# Tuning a nanobody against a Lactobacillus pentosus cytoplasmic protein

The target was a cytoplasmic protein from Lactobacillus pentosus (genus Lactiplantibacillus), or possibly one domain of it. The site comprised a helix and the strands beside it.

Target sequence: MEIVNGFKQQVVRVTGKGDTKQKAFASALSQVQKQVVGNEDAVTLQIQPLKVIPVTLEEEAHKEHFLFIFFPRIRRTYQVTLDIEVSINTIDLTQLTFMTHQTTDLDLSKLDLLKGGK

Starting nanobody: QVQLQESGGGLVQAGGSLRLSCAASGQINNNYEFGWFRQAPGKEREFVALIILLFDYTYYADSVQGRFTISRDNAETTVYLQMNSLKPEDTAVYYCAAGRSPNPDDDGEYDYWGQGTQVTVSS

The predicted pose of the binder on its target:
Amino acid sequence: MEIVNGFKQQVVRVTGKGDTKQKAFASALSQVQKQVVGNEDAVTLQIQPLKVIPVTLEEEAHKEHFLFIFFPRIRRTYQVTLDIEVSINTIDLTQLTFMTHQTTDLDLSKLDLLKGGK
Amino acid sequence: QVQLQESGGGLVQAGGSLRLSCAASGQINNNYEFGWFRQAPGKEREFVALIILLFDYTYYADSVQGRFTISRDNAETTVYLQMNSLKPEDTAVYYCAAGRSPNPDDDGEYDYWGQGTQVTVSS
């Protein structure tokens, strides 16, 4: 029997925001799995992250004007853009040969409709 | 359809420890991310912890950072919350939740919820 799975590498770009650095990273990292979704001719067995590469790391400080008379307040938000390199283990369905068996079946959908059993 | 079942709650003295479990069943797979939330009487439900399974990345609310640890069982779809150095303020019903790519503390982005397990911390 031959092995039918194989590995490929892919880079996905994700972004995240938060009022802490940890939350911004959590938001970005949570997006990776849905971006790797294969669409047809493959079965995805496993996604393995290999590298987390920062593309941009931004902090924005917000000064609140209505409080400047007493105590100015600074609120910070963070945005990260990351490139995530992943290894994806897949089965390429186009490389498989299925054995065809020919059978003669009664059309059970017609029988079900005639019986009214739905 | 996904079902989540919490267990491990109970009564514990302040300074003590408990470990909560969240067992997932049904059509769940590694596409979900798991979180813990809690709700004390008369308060809004609040975020406790999240694990992103693909990275084993954990994120915690400030109020539990350093005391609680979220983890998972690689062999089964079970998520744990180890709660150490418990305080009376930790008294709440604890809920397990699962979602696809949720913002960590946005409970509206979690698709599945357990029924909750009571944790009571006495002084």
């Amino acid at each position: 029997m031959e092995i039918v799975n194989g590995f490929k590498q892919q880079v996905v770009r994700v972004t995240g925001k938060g009022d802490t650095k940890q939350k911004a990273f959590a938001s970005a990292l949570s997006q990776v799995q849905k971006q790797v979704v294969g669409n047809e001719d493959a079965v995805t067995l496993q996604i393995q992250p290999l590298k987390v590469i920062p593309v941009t790391l931004e902090e924005e400080a917000h000064k609140e004007h209505f409080l400047f008379i007493f105590f100015p307040r600074i609120r910070r938000t963070y945005q990260v853009t990351l490139d995530i390199e992943v290894s994806i283990n897949t089965i390429d369905l186009t490389q498989l040969t299925f054995m065809t068996h020919q059978t003669t079946d009664l059309d059970l959908s017609k029988l079900d409709l005639l019986k009214g059993g739905k | 359809q996904v079902q989540l079942q919490e267990s491990g709650g109970g009564l514990v003295q302040a300074g003590g420890s408990l470990r909560l479990s969240c067992a997932a069943s049904g059509q769940i797979n590694n596409n979900y991310e798991f979180g813990w939330f809690r709700q004390a009487p008369g308060k809004e439900r609040e975020f406790v912890a999240l694990i992103i399974l693909l990275f084993d990345y954990t994120y915690y609310a400030d109020s539990v950072q350093g005391r609680f640890t979220i983890s998972r069982d690689n062999a089964e779809t079970t998520v744990y919350l180890q709660m150490n150095s418990l305080k009376p303020e930790d008294t709440a019903v604890y809920y397990c939740a699962a979602g696809r790519s949720p913002n960590p503390d946005d409970d509206g982005e979690y698709d599945y919820w357990g029924q909750g397990t009571q944790v009571t911390v006495s002084s």

Numbering is sequential along each chain, with no antibody scheme applied. All structures and binding effects here came from a predictive model, not from experiments.

Initially, the nanobody's CDR2 laid I52, L54, F55, Y57 and Y59 across the helix and strands. CDR1 hydrogen-bonded to target Q33, while CDR3 reached target S30 and K23. Each round made substitutions in the parent, meaning the best design up to that point.

## Round 1: P102->A + N103->E

In CDR3, P102 only grazed target S30, and N103 did the same with target S27. Predicted affinity rose with the pair, and this variant became the parent.

The A102 backbone hydrogen-bonded to target S27, while E103 had no stable partner. Binder P104 settled against target A26 and S27, although binder Y59 and S101 each lost a contact. Removing a proline frees a backbone NH and may have let the loop reseat, but neither substitution was tested alone.

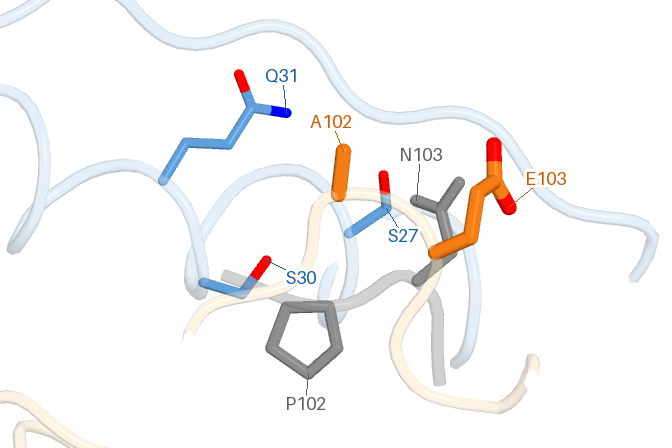
P102->A + N103->E near target S27, S30 and Q31, with the old binder overlaid on the new pose, old side chains gray, new ones orange and target residues blue. Each close-up shows one of several predicted models, with close polar atoms joined by dashes; only those that persist from model to model count as bonds in the text.

## Round 2: L54->M + R100->L

L54 in CDR2 lay against target V32, Q33, I47 and P49, while R100 in CDR3 skimmed target Q33, K34 and V37. The substitutions were predicted to strengthen binding, and both were carried forward.

M54 kept the same partners, and binder L100 and N31 now packed against target Q33. Removing a positive charge near target K34 may have helped, as may the added packing, though this round could not separate the two substitutions.

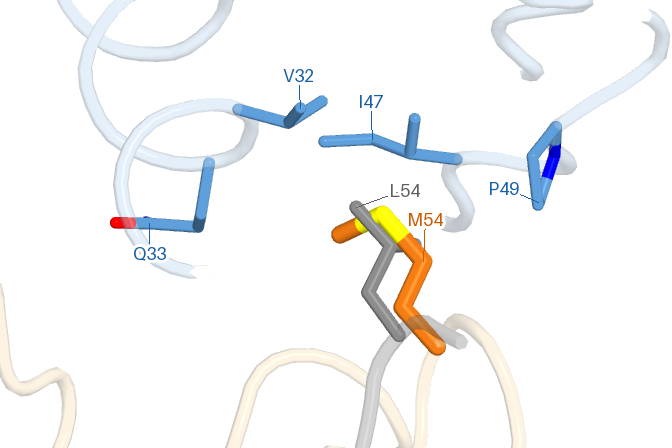
L54->M among target V32, Q33, I47 and P49.

## Round 3: Y59->F

Y59 in CDR2 rested on Q22 and K23 of the target helix. Removing its hydroxyl left predicted affinity about the same, so the parent stayed.

F59 kept both contacts and added target A26. The ring, rather than the hydroxyl, seemed to supply the packing here.

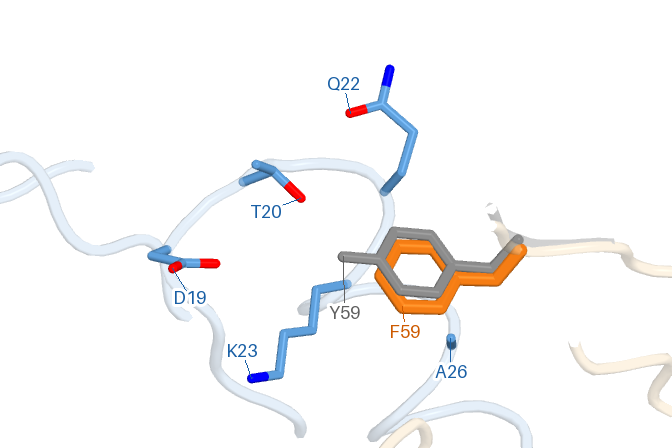
Y59->F beside target Q22, K23 and A26.

## Round 4: L100->E + P104->F

Within CDR3, L100 contacted target Q33, and P104 sat against target A26 and S27. Predicted affinity fell sharply, and the variant was dropped.

E100 hardly reached target Q33, and binder M54 lost that contact too. F104 still touched target A26 and S27 and added K23, so gaining a partner was no guarantee of improvement. Either the lost packing around target Q33 or the loss of proline's rigidity could have been responsible.

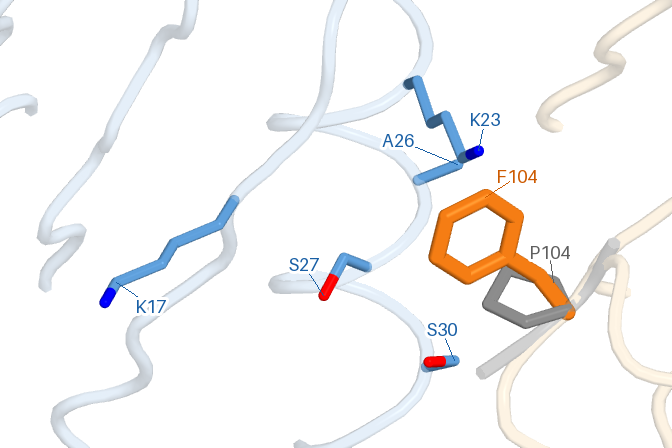
P104->F near target K23, A26, S27 and S30.

## Round 5: M54->L + A102->P

These substitutions restored two starting residues. M54 had packed against target V32, Q33, I47 and P49, while A102, in this parent, only brushed target S27, S30, Q31 and K34. The predicted effect was roughly neutral, and the parent kept M54 and A102.

L54 retained all those partners except Q33, P102 stayed peripheral, and binder S101 gained a hydrogen bond to the target K34 backbone. This hinted that E103 and L100 mattered more in the earlier gains, although the two reversions could have offset each other.

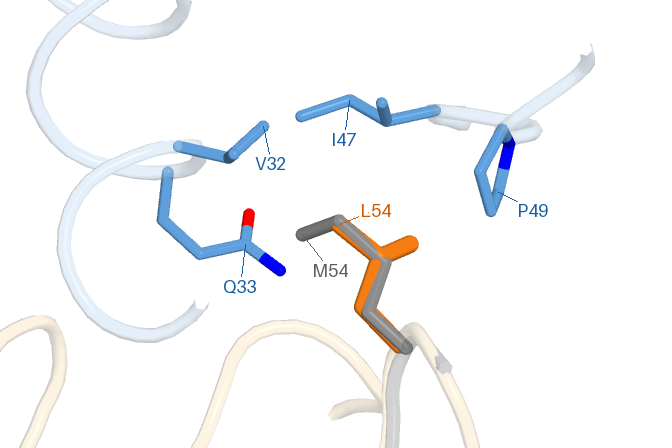
M54->L among target V32, Q33, I47 and P49.

## Round 6: P104->K + D105->N

In CDR3, P104 covered target A26 and S27, and D105 formed a salt bridge with target K23. By the model, the variant was far less likely to bind, and it was discarded.

K104 found no lasting contact, and N105 merely grazed target S27. Removing an acid while adding a lysine probably suited the surroundings of target K23 poorly, and the proline's packing vanished as well.

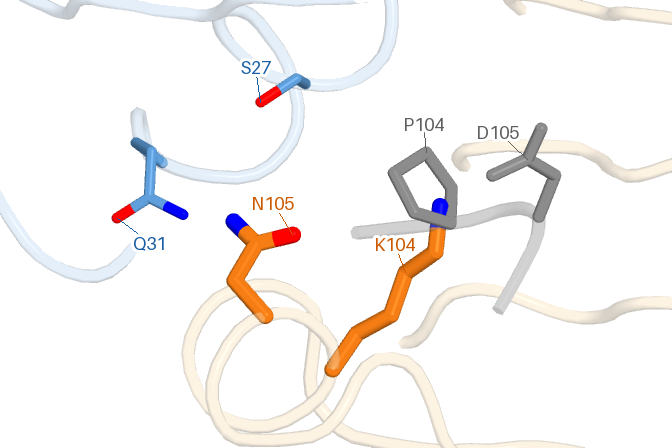
P104->K + D105->N near target S27 and Q31, with the old binder overlaid on the new pose.

## Round 7: F55->L

F55 in CDR2 bridged target L29 and V32 on the helix and P49 and I84 on the strands. Leucine was predicted to impair binding severely, so F55 remained.

The model could not place the variant reliably, leaving no new contacts to interpret. Since leucine is also hydrophobic, this patch likely needed the size or flat shape of the aromatic ring.

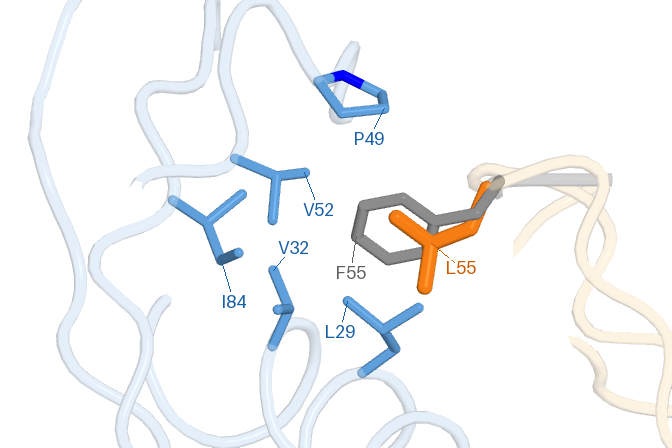
F55->L overlaid on the parent's pose, with target L29, V32, P49, V52 and I84.

## Round 8: S101->E + P104->F

S101 in CDR3 lightly touched target S30, and P104 lay on target A26 and S27. The predicted effect was strongly negative, and neither substitution was kept.

No dependable binding geometry emerged. Both variants containing F104 had fared badly, which cast suspicion on replacing the proline, but each had also introduced a glutamate nearby.

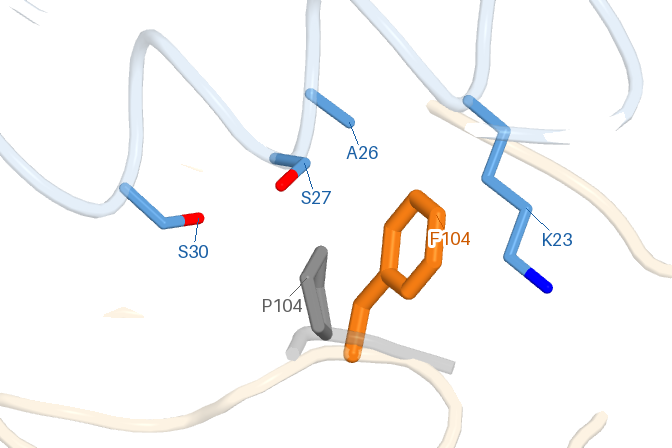
P104->F with target K23, A26, S27 and S30.

## Round 9: E103->K + D105->Y

Of these two CDR3 acids, E103 had marginal contact with target S27, while D105 paired with target K23. Replacing them was predicted to weaken binding, and the parent stood.

K103 had no consistent partner. Y105 packed against target K23 and hydrogen-bonded to the target K17 backbone, and binder S101 and A102 gained hydrogen bonds to the helix. These additions apparently did not offset the lost salt bridge, the more positive loop and P104's lost contact with target S27.

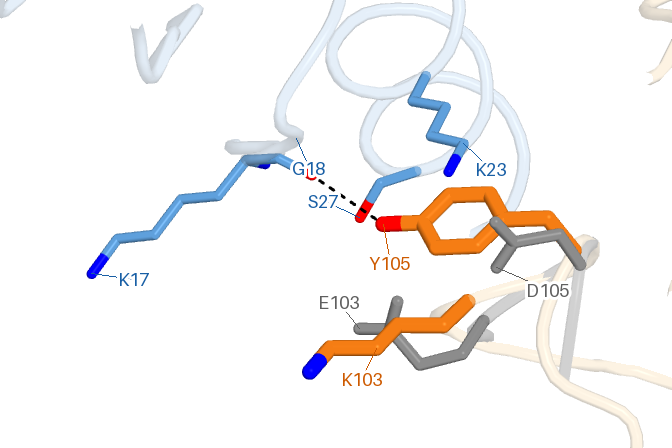
E103->K + D105->Y near target K17, G18, K23 and S27.

## Round 10: L100->M + E103->M

In CDR3, L100 leaned on target Q33, and E103 just reached target S27. With two methionines, predicted affinity fell, and the variant was set aside.

Each methionine only skimmed its predecessor's partner. Looser packing at position 100 would fit round 4, though the lost charge at 103 could also have contributed.

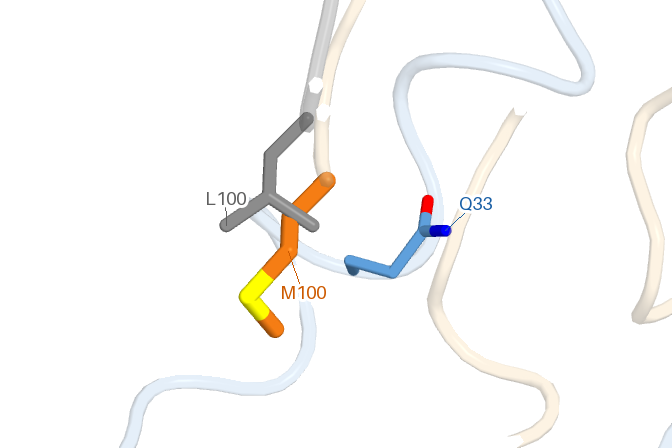
L100->M beside target Q33.

## Round 11: Y57->L

Y57 in CDR2 lay across target F25, A26 and L29 and hydrogen-bonded to the target Q22 backbone. The model rated the leucine variant much less likely to bind, so tyrosine was retained.

The complex was too uncertain for its contacts to be read. Leucine has neither the ring nor the hydroxyl, and either loss could have mattered.

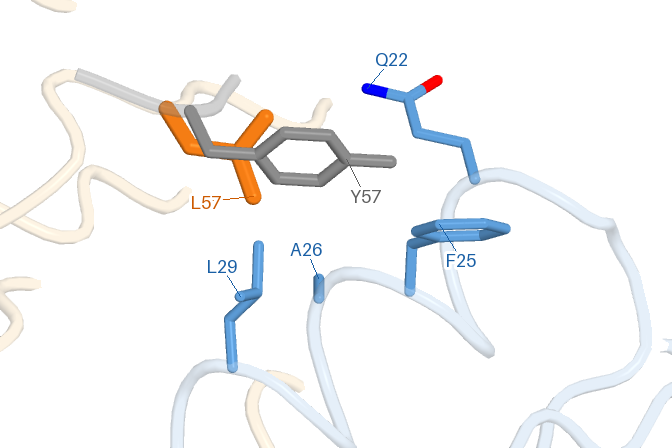
Y57->L with target Q22, F25, A26 and L29.

## Round 12: I52->W + P104->N

I52 in CDR2 contacted target A26 and L29, and P104 in CDR3 contacted target A26 and S27. Together the substitutions were predicted to weaken binding greatly, and both were rejected.

The model settled on no convincing arrangement. Tryptophan may have been too bulky against the helix, but the simultaneous loss of P104 prevented a firm assignment.

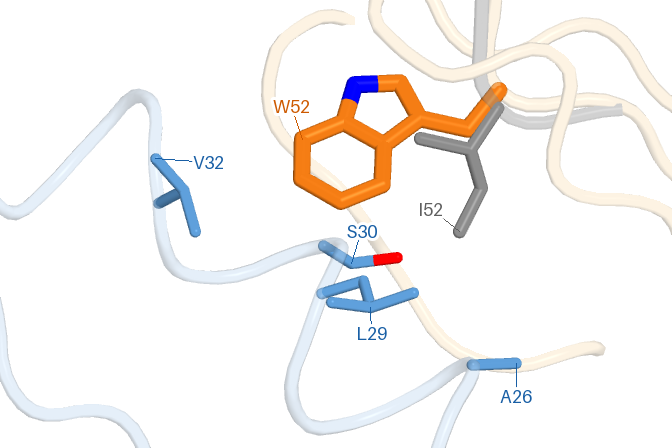
I52->W overlaid on the parent's pose, with target A26, L29, S30 and V32.

## Round 13: Y57->D + D105->A

Y57 held the target Q22 backbone and packed along the helix, while D105 supplied the salt bridge to target K23. Predicted affinity fell steeply, leaving the parent in place.

There was no trustworthy pose to inspect. Aspartate is a poor match for hydrophobic target F25 and L29, and alanine cannot form a salt bridge, so two anchors were probably lost at once.

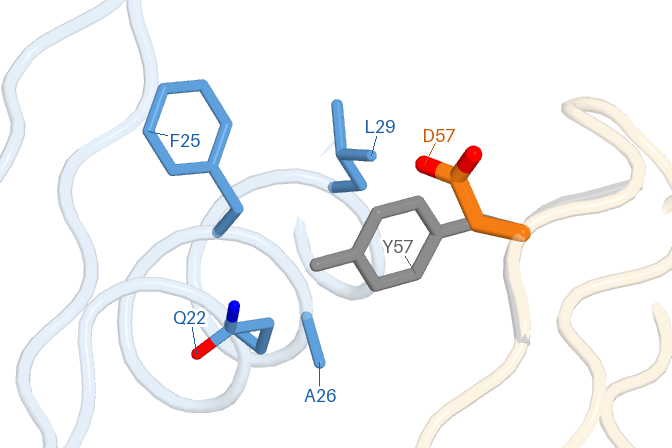
Y57->D overlaid on the parent's pose, with target Q22, F25, A26 and L29.

## Round 14: Y57->W

A larger aromatic replaced Y57, which touched target F25, A26 and L29 and bonded to the Q22 backbone. The predicted effect was large and negative, and the substitution was not kept.

W57 preserved the packing partners but lacked the hydrogen bond. Elsewhere, binder M54 lost target Q33, and binder E33 gained packing against target S30. Taken with the leucine and aspartate variants, this suggested that position 57 needed tyrosine's particular combination of ring size and hydroxyl.

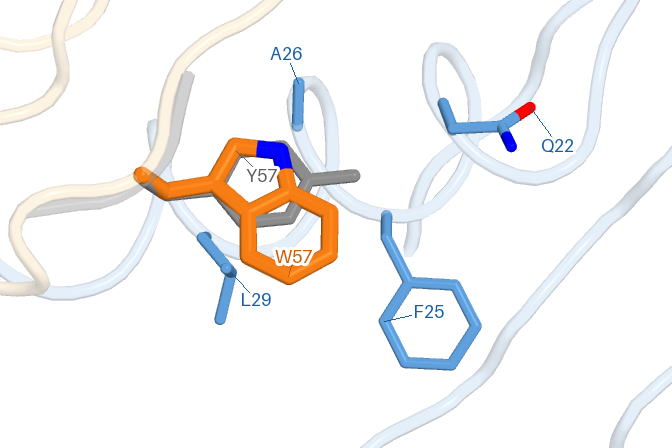
Y57->W with target Q22, F25, A26 and L29.

## Round 15: E33->L

Binder E33 in CDR1 hydrogen-bonded to target S30. Leucine was predicted to improve binding, and this variant became the parent.

L33 packed against target S30, and binder N31 gained a hydrogen bond to the target I47 backbone. Burying a carboxylate carries a desolvation cost that a bond to serine may not have repaid, whereas leucine could fill the space without that penalty.

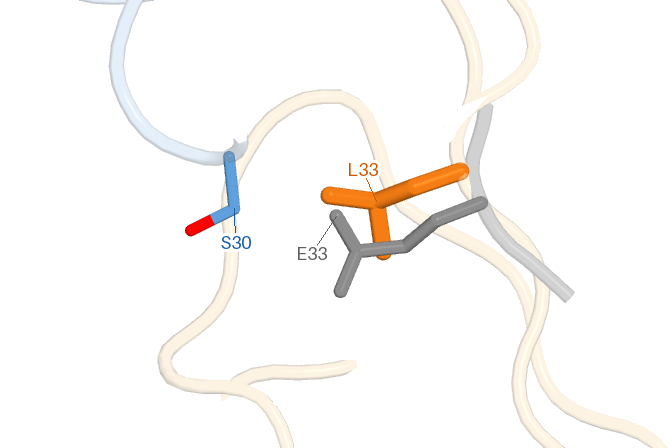
E33->L beside target S30.

## What the predictions favored

The round 15 design was the best overall, carrying E33->L + L54->M + R100->L + P102->A + N103->E. By the model, it was far more likely to bind than the starting nanobody, although confidence in its interface was moderate.

Final sequence: QVQLQESGGGLVQAGGSLRLSCAASGQINNNYLFGWFRQAPGKEREFVALIILMFDYTYYADSVQGRFTISRDNAETTVYLQMNSLKPEDTAVYYCAAGLSAEPDDDGEYDYWGQGTQVTVSS

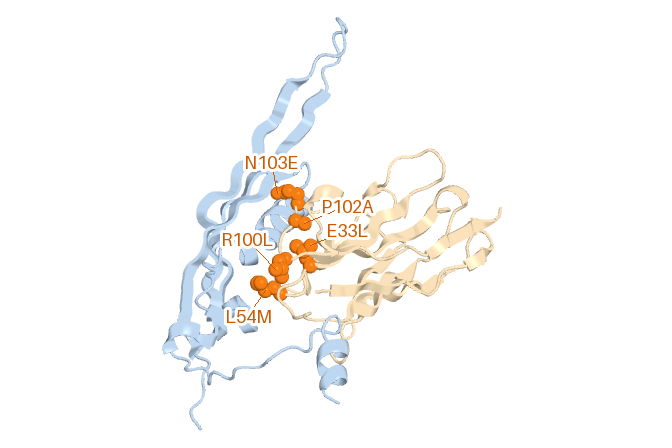
The final complex, with the target pale blue, the binder pale orange and side chains that differ from the start as orange spheres.

The predictions favored an aromatic CDR2 core, with F55 in the hydrophobic patch between helix and strands, and Y57 lying on the helix while bonding to the target Q22 backbone. Nearby binder positions were more forgiving: 54 accepted leucine or methionine, and 59 tyrosine or phenylalanine. In CDR1, leucine was preferred to glutamate at position 33, facing target S30.

On the less direct evidence of paired substitutions, the model also favored binder I52 and P104 around target A26, leucine at 100 against target Q33, and acids at 103 and 105, the latter pairing with target K23. The changes to avoid were shrinking F55, replacing Y57 or P104, enlarging I52 and removing those CDR3 acids.